Q: The target is a DUF1857 family protein, with this sequence: MQFEHLIQINDLTQMLTPLLTRQQLWQGLVYRAESPMAFMDHVDEVTLLERGPDWVQRKMVMGKLTVTDKIQYERETRVHYHTEASAEHGGGQMIMKIEEPSPEALFVRFTYITPHPDSPDPETAHYLEFLKSAWRETDIDTVRKIRELAASGQLG

The starting minibinder is: MLTRLERFRRIAVAYVLQGFPIDQAPETNPEITEEDVKELIRLLIKVAEEGELSEEELDEFEYFVKKIFGR

Predicted complex (target, then binder):
């Protein structure tokens, strides 16, 4: 199953609202990947296990659950989370892509890929609508947090 | 201040957001049963639709959140 939605970052019709730069937005998305405890309250431990020039291997502990993912970066464009299937979880992907159709008109496209069937039974379909709603709410909160970090001078 | 309901709802949402679909938890963790997942999902949907749980349902919700996510 694949689900995506688009969040407007800069509304160029709002003259009094501070705009984010592409670099500030990028730094915020990277910060979420490498310091998720600043965005989420229920992460007990985050360890960056290994790092390459455009990727990081991450371990995250949430109660009894341990998640290992690989995060790939495309500079100022895209953060791509890969969680491989394991004995403890089914795996999946999350992609945060910066889109700029015209100068300063910034958007982020959030894409989720999960092992759920494309044509689920009605009970599973109902749960998946809850899941999509939860993804939308949390992605809005991520953007809000990035704006707060930028406003306080903590991003680029 | 968060109510007990909102506290546990936020835990469940946080785990779901890490890409761990709770409906598939038994495939990756043998301590979690399909019945456990069905009950948690039922309560999550009820909260989303009705905005509240009875005290007994809230006790069950807390129990399943703790069991499935270790919180």
């Amino acid at each position: 199953m694949q689900f995506e939605h688009l969040i407007q970052i800069n509304d160029l019709t709002q003259m009094l609202t501070p705009l984010l730069t592409r670099q500030q937005l990028w730094q915020g998305l990277v910060y979420r990947a490498e310091s998720p405890m600043a965005f989420m309250d229920h992460v007990d431990e985050v360890t960056l296990l290994e790092r390459g020039p455009d990727w990081v291997q991450r371990k995250m502990v949430m109660g009894k659950l341990t998640v290992t993912d690989k995060i790939q970066y495309e500079r100022e464009t895209r953060v791509h989370y890969h969680t491989e299937a394991s004995a403890e979880h089914g795996g999946g992907q999350m992609i945060m892509k910066i889109e700029e159709p015209s100068p300063e008109a910034l958007f982020v496209r959030f894409t989720y890929i999960t092992p759920h069937p494309d044509s689920p039974d009605p009970e599973t379909a109902h749960y998946l609508e809850f899941l999509k709603s939860a993804w939308r709410e949390t992605d809005i909160d991520t953007v809000r947090k990035i704006r707060e970090l930028a406003a306080s001078g903590q991003l680029g | 201040m968060l109510t007990r309901l909102e506290r546990f709802r936020r835990i469940a949402v946080a785990y779901v957001l890490q890409g761990f679909p709770i409906d598939q938890a038994p495939e990756t963790n043998p301590e979690i049963t399909e019945e456990d997942v069905k009950e948690l999902i039922r309560l999550l949907i009820k909260v989303a639709e009705e905005g509240e749980l009875s005290e007994e349902e809230l006790d069950e919700f807390e129990y399943f959140v703790k069991k499935i996510f270790g919180r």

A: All structures and binding outcomes here are a computational model's predictions, not measurements.

Q: What does Phe20Ser do to the binder?

A: Computed binding goes down. Phe20 sits in a binder loop against target Leu65, and the serine mutant has no reliably predicted placement. A small polar side chain probably cannot replace that hydrophobic contact.

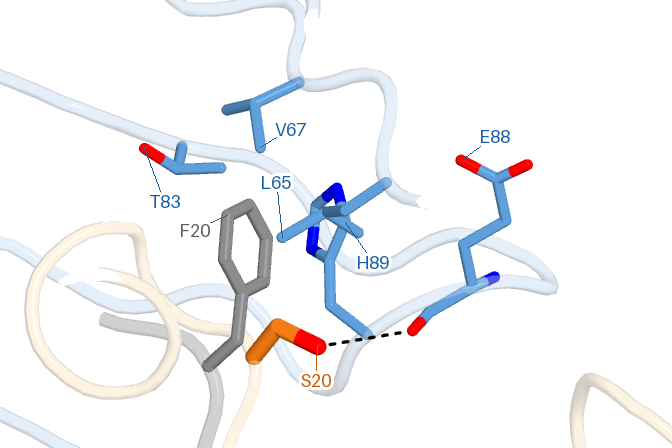
Phe20Ser, with the old side chain gray, the new one orange, and target residues including Leu65, Val67 and His89 blue. In every panel, a dashed line is a polar contact in that particular model; the discussion ignores those that don't recur across predictions.

Q: And Phe20Val?

A: It is also predicted to be harmful, with the binding arrangement left uncertain. Valine is hydrophobic but short, which suggests that covering target Leu65 takes reach as well.

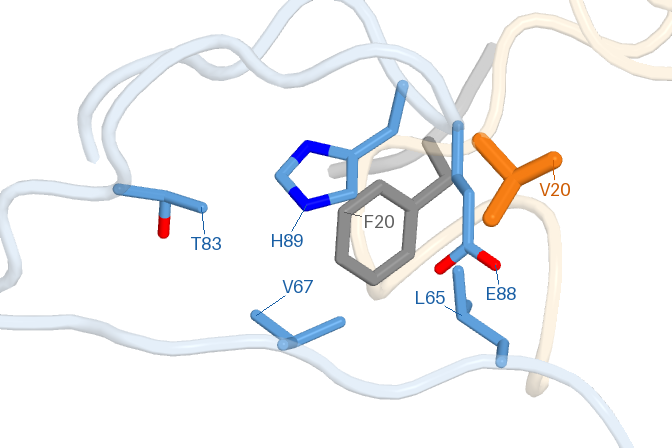
Phe20Val beside target Leu65, Val67 and His89.

Q: What about Tyr15Phe, in the first helix?

A: Computed binding goes down sharply. Tyr15 rests against target Met62 and Leu65 and hydrogen-bonds to the Met62 backbone. Phenylalanine lacks only the hydroxyl, so losing that bond is a plausible cause, though the mutant cannot be placed with confidence.

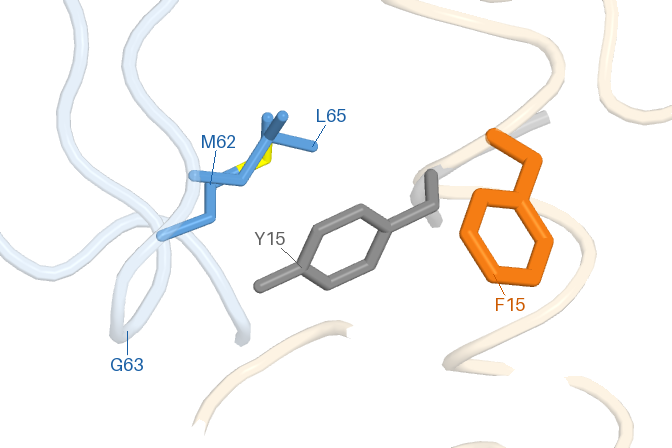
Tyr15Phe with target Met62, Gly63 and Leu65.

Q: How does Ile22Asp fare?

A: It is predicted to be very harmful. Ile22, in the second helix, only grazes target Tyr127, and the mutant gives no dependable complex. Putting a charge beside that aromatic ring may cost more than losing the light contact.

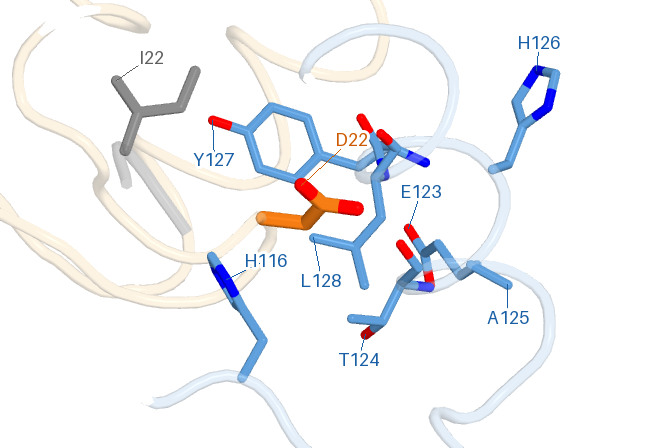
Ile22Asp laid onto the earlier design's pose, near target Glu123, His126 and Tyr127.

Q: What happens with Gly70Tyr?

A: Computed binding goes down. This loop glycine has no steady target contact, and the mutant's placement is unclear, so contacts offer no explanation. The binder's tail may need glycine's flexibility.

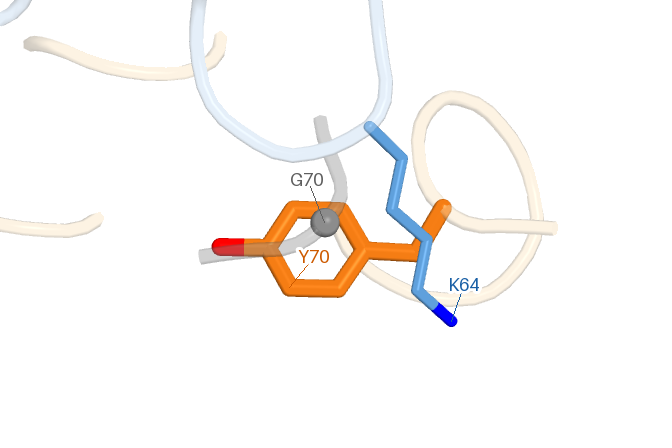
Gly70Tyr near target Lys64.

Q: And Ala14Ile?

A: The change is predicted to be very harmful. Ala14, in the first helix, lies against target His42. No trustworthy arrangement emerges with isoleucine, whose branched side chain may be too bulky for the space.

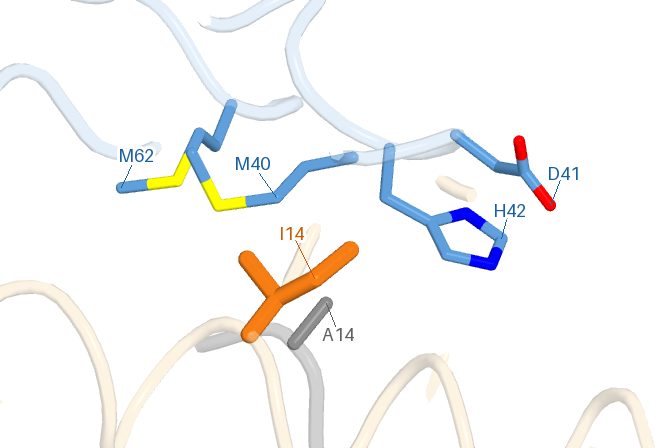
Ala14Ile among target Met40, Asp41, His42 and Met62.

Q: What does Val16Ile do?

A: It is predicted to be harmless but brings no gain, so valine stays. Either side chain at this first-helix position just brushes target Tyr127 and Leu131. Binder Ile45 picks up contact with Tyr127, without evident benefit.

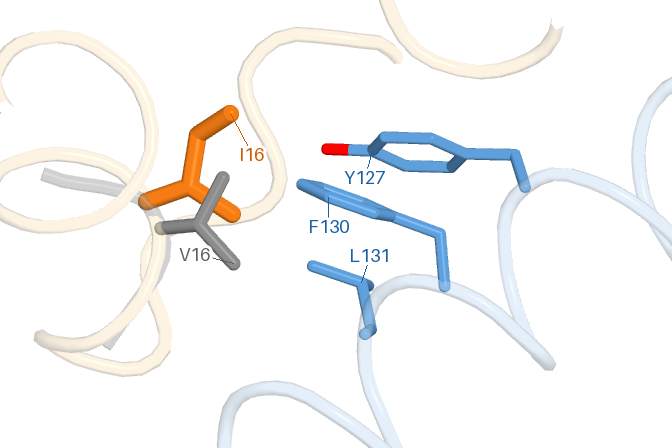
Val16Ile with target Tyr127, Phe130 and Leu131.

Q: How about Ile45Lys, in the third helix?

A: Computed binding goes down. Ile45 leans on target His126, while the lysine mutant has no well-defined position on the target. A compact nonpolar side chain probably suits that ring better than a flexible, charged one.

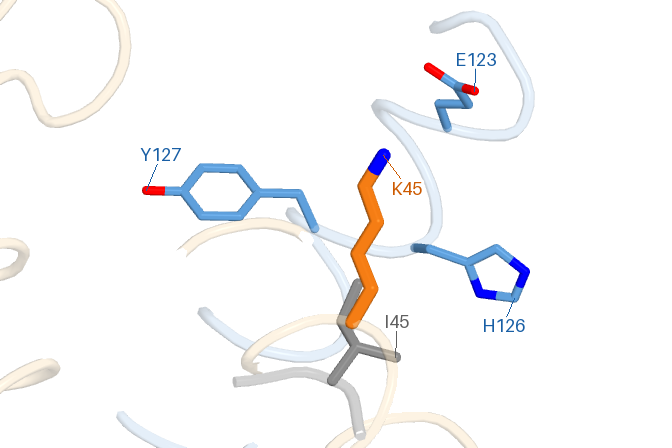
Ile45Lys near target Glu123, His126 and Tyr127.

Q: What comes of Arg9Lys?

A: Computed binding goes down a long way. Arg9, in the first helix, makes only marginal contact with target Glu137, and the mutant complex is uncertain. Both side chains are positive, so arginine's reach or hydrogen-bonding geometry may matter, though so light a contact hardly explains the size of the loss.

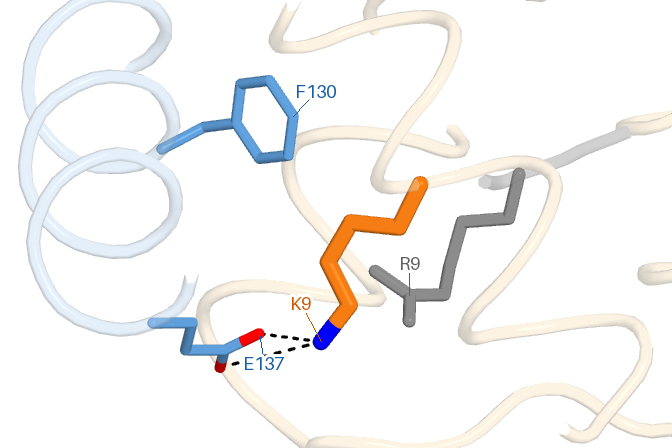
Arg9Lys with target Phe130 and Glu137.

Q: And Ile68Phe, in the fourth helix?

A: It is predicted to be helpful, and this mutant replaces the start as the running best. Neither residue holds a steady contact with the target, so the interface does not explain the gain. Better packing within the binder is one possibility.

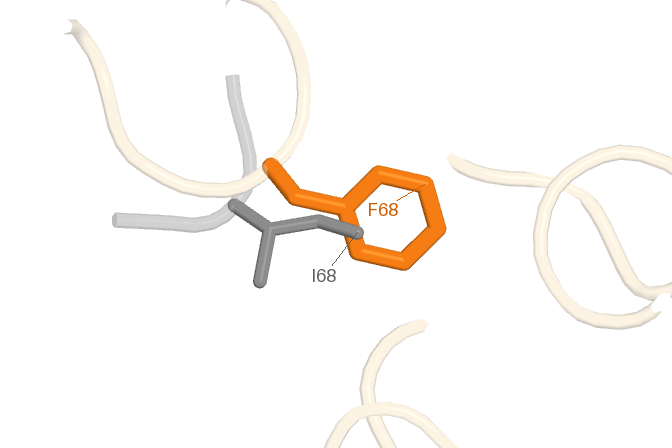
Ile68Phe, with no target residue close enough to be drawn.

Q: What does adding Gly19Thr do?

A: Computed binding goes down. The loop glycine skims target His89 and Gly90, whereas threonine presses on Leu65 and His89, and the binder shifts. Binder Tyr15 and Lys67 gain hydrogen bonds to target Gly63 and Lys64. However, binder Gln18 loses its packing against target Met60 and its backbone bond to His89, and binder Pro21 leaves target Glu88. The shift seems to cost more than it brings.

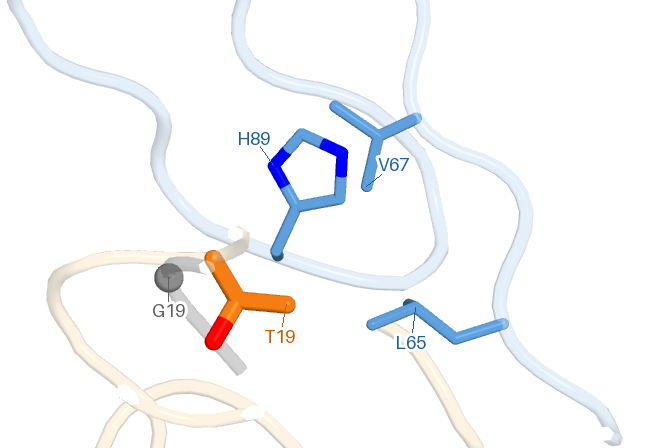
Gly19Thr beside target Leu65, Val67 and His89.

Q: How does Ala48Asn turn out?

A: Computed binding goes up, and the change joins Ile68Phe in the running best. Asparagine keeps this third-helix position's contact with target Phe130 and adds a hydrogen bond to Ser133. Pairing an amide with that hydroxyl likely accounts for the gain.

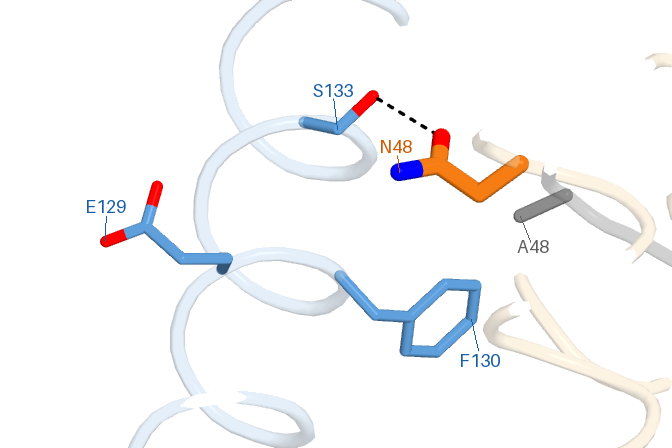
Ala48Asn with target Glu129, Phe130 and Ser133.

Q: What about Ile22Leu?

A: Computed binding holds about level, and isoleucine stays. Leucine sits more fully against target Tyr127, but binder Val16 loses contact with target Phe130, so the effects may cancel. Together with the aspartate result, this suggests a preference for hydrophobic side chains here.

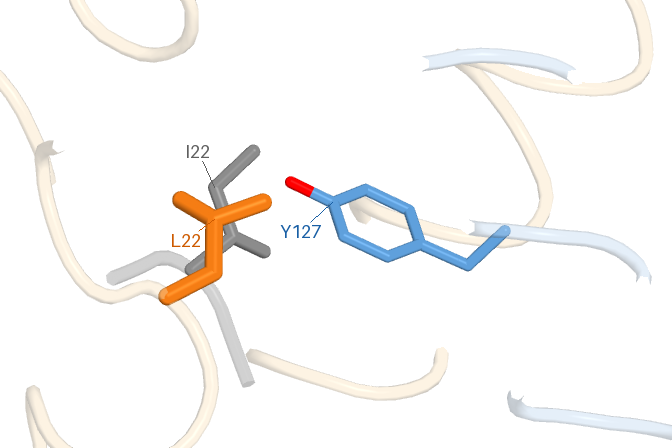
Ile22Leu next to target Tyr127.

Q: And Ala14Gly?

A: It is predicted to be harmful. A backbone hydrogen bond to target His42 replaces alanine's packing there. Binder Tyr15, Gln18 and Phe20 gain contacts, but binder Ile11, Val16 and Gln18 lose theirs with target His42, Phe130 and Met60, respectively. With isoleucine also unfavorable, a methyl group looks like the best fit of the three.

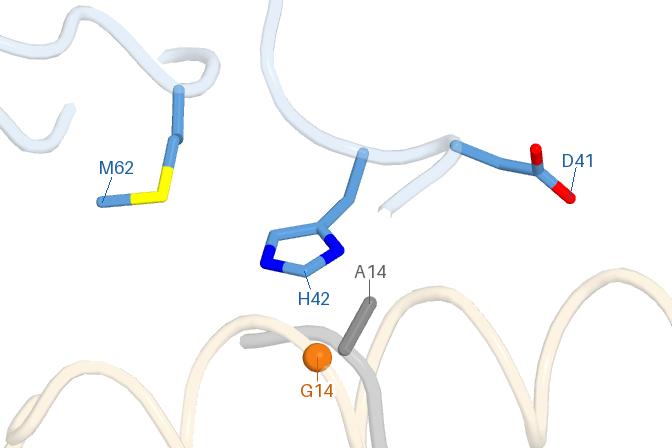
Ala14Gly near target Asp41, His42 and Met62.

Q: What is the effect of Leu17Ala?

A: Computed binding goes up greatly, and the running best takes on this change. Leu17, in the first helix, lies against target Ala134, Trp135 and Thr138. Alanine still touches Ala134 and Thr138 and makes a backbone hydrogen bond to Trp135. Binder Val13, Tyr15 and Gln18 also gain contacts with target Ala134, His42 and Met40, respectively. The smaller side chain probably lets the helix settle closer.

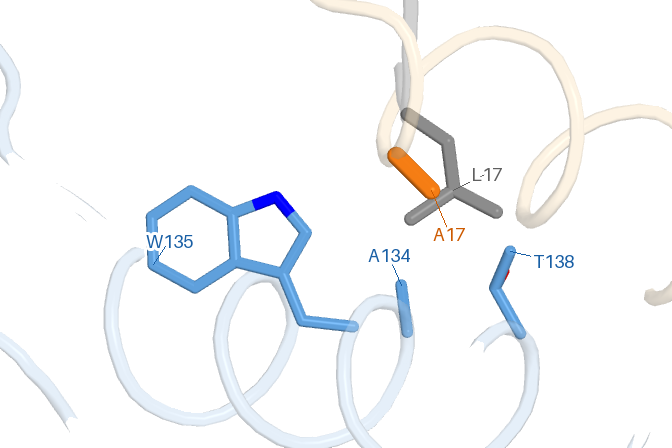
Leu17Ala with target Ala134, Trp135 and Thr138.

Q: How does Phe20Met compare with that running best?

A: Computed binding goes down. Methionine still reaches target Leu65, but binder Ile45 loses contact with target Tyr127. Since serine and valine also fall short, the broad, rigid ring may matter beyond length or hydrophobicity.

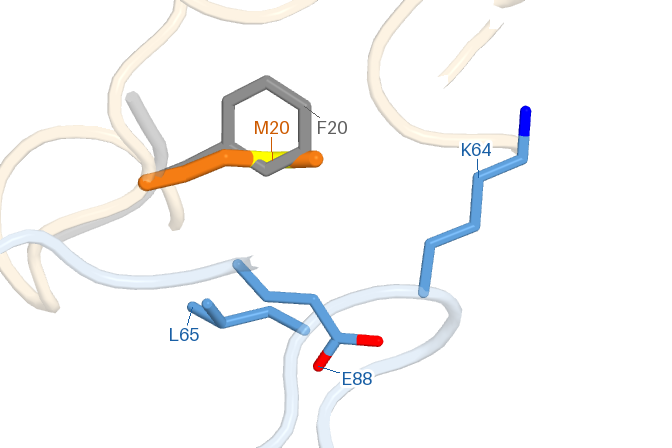
Phe20Met near target Lys64, Leu65 and Glu88.

Q: What about Ile41Lys, in the third helix?

A: It is predicted to be helpful and is carried into the running best. Lysine keeps the contact with target Tyr127, plausibly through its long hydrocarbon stem. Binder Ile22 now rests on that ring too, and binder Glu49 gains packing and a hydrogen bond with target His126. The benefit may come from these neighbors.

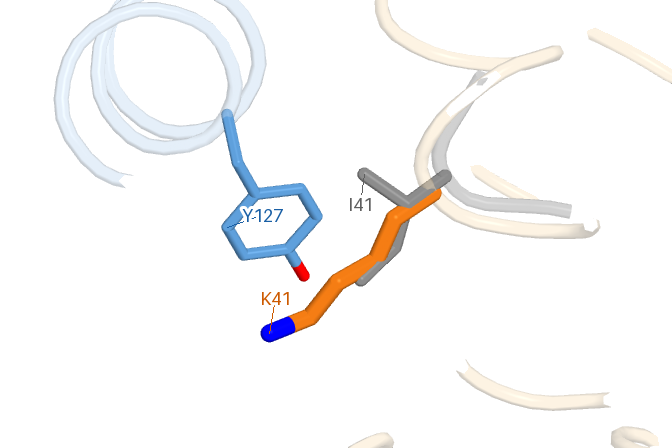
Ile41Lys beside target Tyr127.

Q: And Arg71Met?

A: It is predicted to be harmless, with no advantage, so arginine stays. At the binder's tail, Arg71 touches target His42, hydrogen-bonds to its backbone and forms a salt bridge with Asp44. Methionine retains only the packing, and binder Tyr15 loses contact with target Leu65. The polar bonds apparently add little, perhaps because water competes for them.

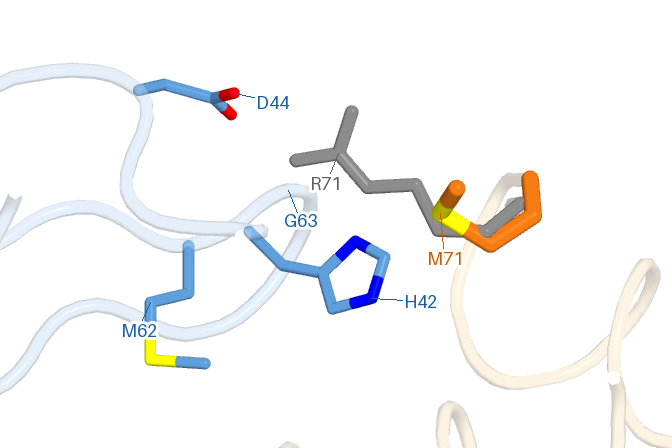
Arg71Met with target His42, Asp44, Met62 and Gly63.

Q: Which design is best overall?

A: The mutant carrying Leu17Ala + Ile41Lys + Ala48Asn + Ile68Phe, whose computed binding is far above the start's. Its sequence is: MLTRLERFRRIAVAYVAQGFPIDQAPETNPEITEEDVKELKRLLIKVNEEGELSEEELDEFEYFVKKFFGR

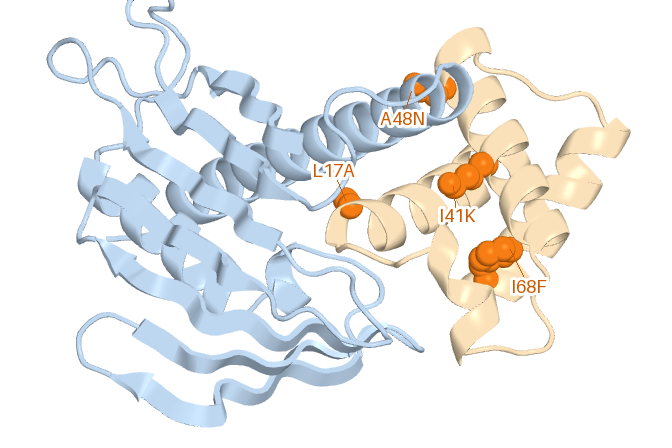
The whole final complex, with the target pale blue, the binder pale orange and side chains that differ from the start as orange spheres.

Q: What does this target want from a binder?

A: The predictions favor a closely seated first helix, with alanine at binder positions 14 and 17, near target His42 and Trp135. Larger binder residues cover a hydrophobic patch on the target: Tyr15 meets His42, Met62 and Leu65, Gln18 meets Met40, Met60 and Met62, and Phe20 meets Leu65. Binder Arg9 is favored over lysine and forms a salt bridge with target Glu137 in the final model.

Along the target helix bearing His126, Tyr127 and Phe130, they favor nonpolar packing from binder Val16, Ile22, Leu44 and Ile45, joined by Lys41. Binder Asn48 and Glu49 add hydrogen bonds to target Ser133 and His126. Away from the interface, binder Phe68 is preferred for unclear reasons.

On the binder, the predictions argue against removing the Tyr15 hydroxyl or the Phe20 ring, and against isoleucine or glycine at 14, leucine at 17, threonine at 19, aspartate at 22, lysine at 45 and tyrosine at 70.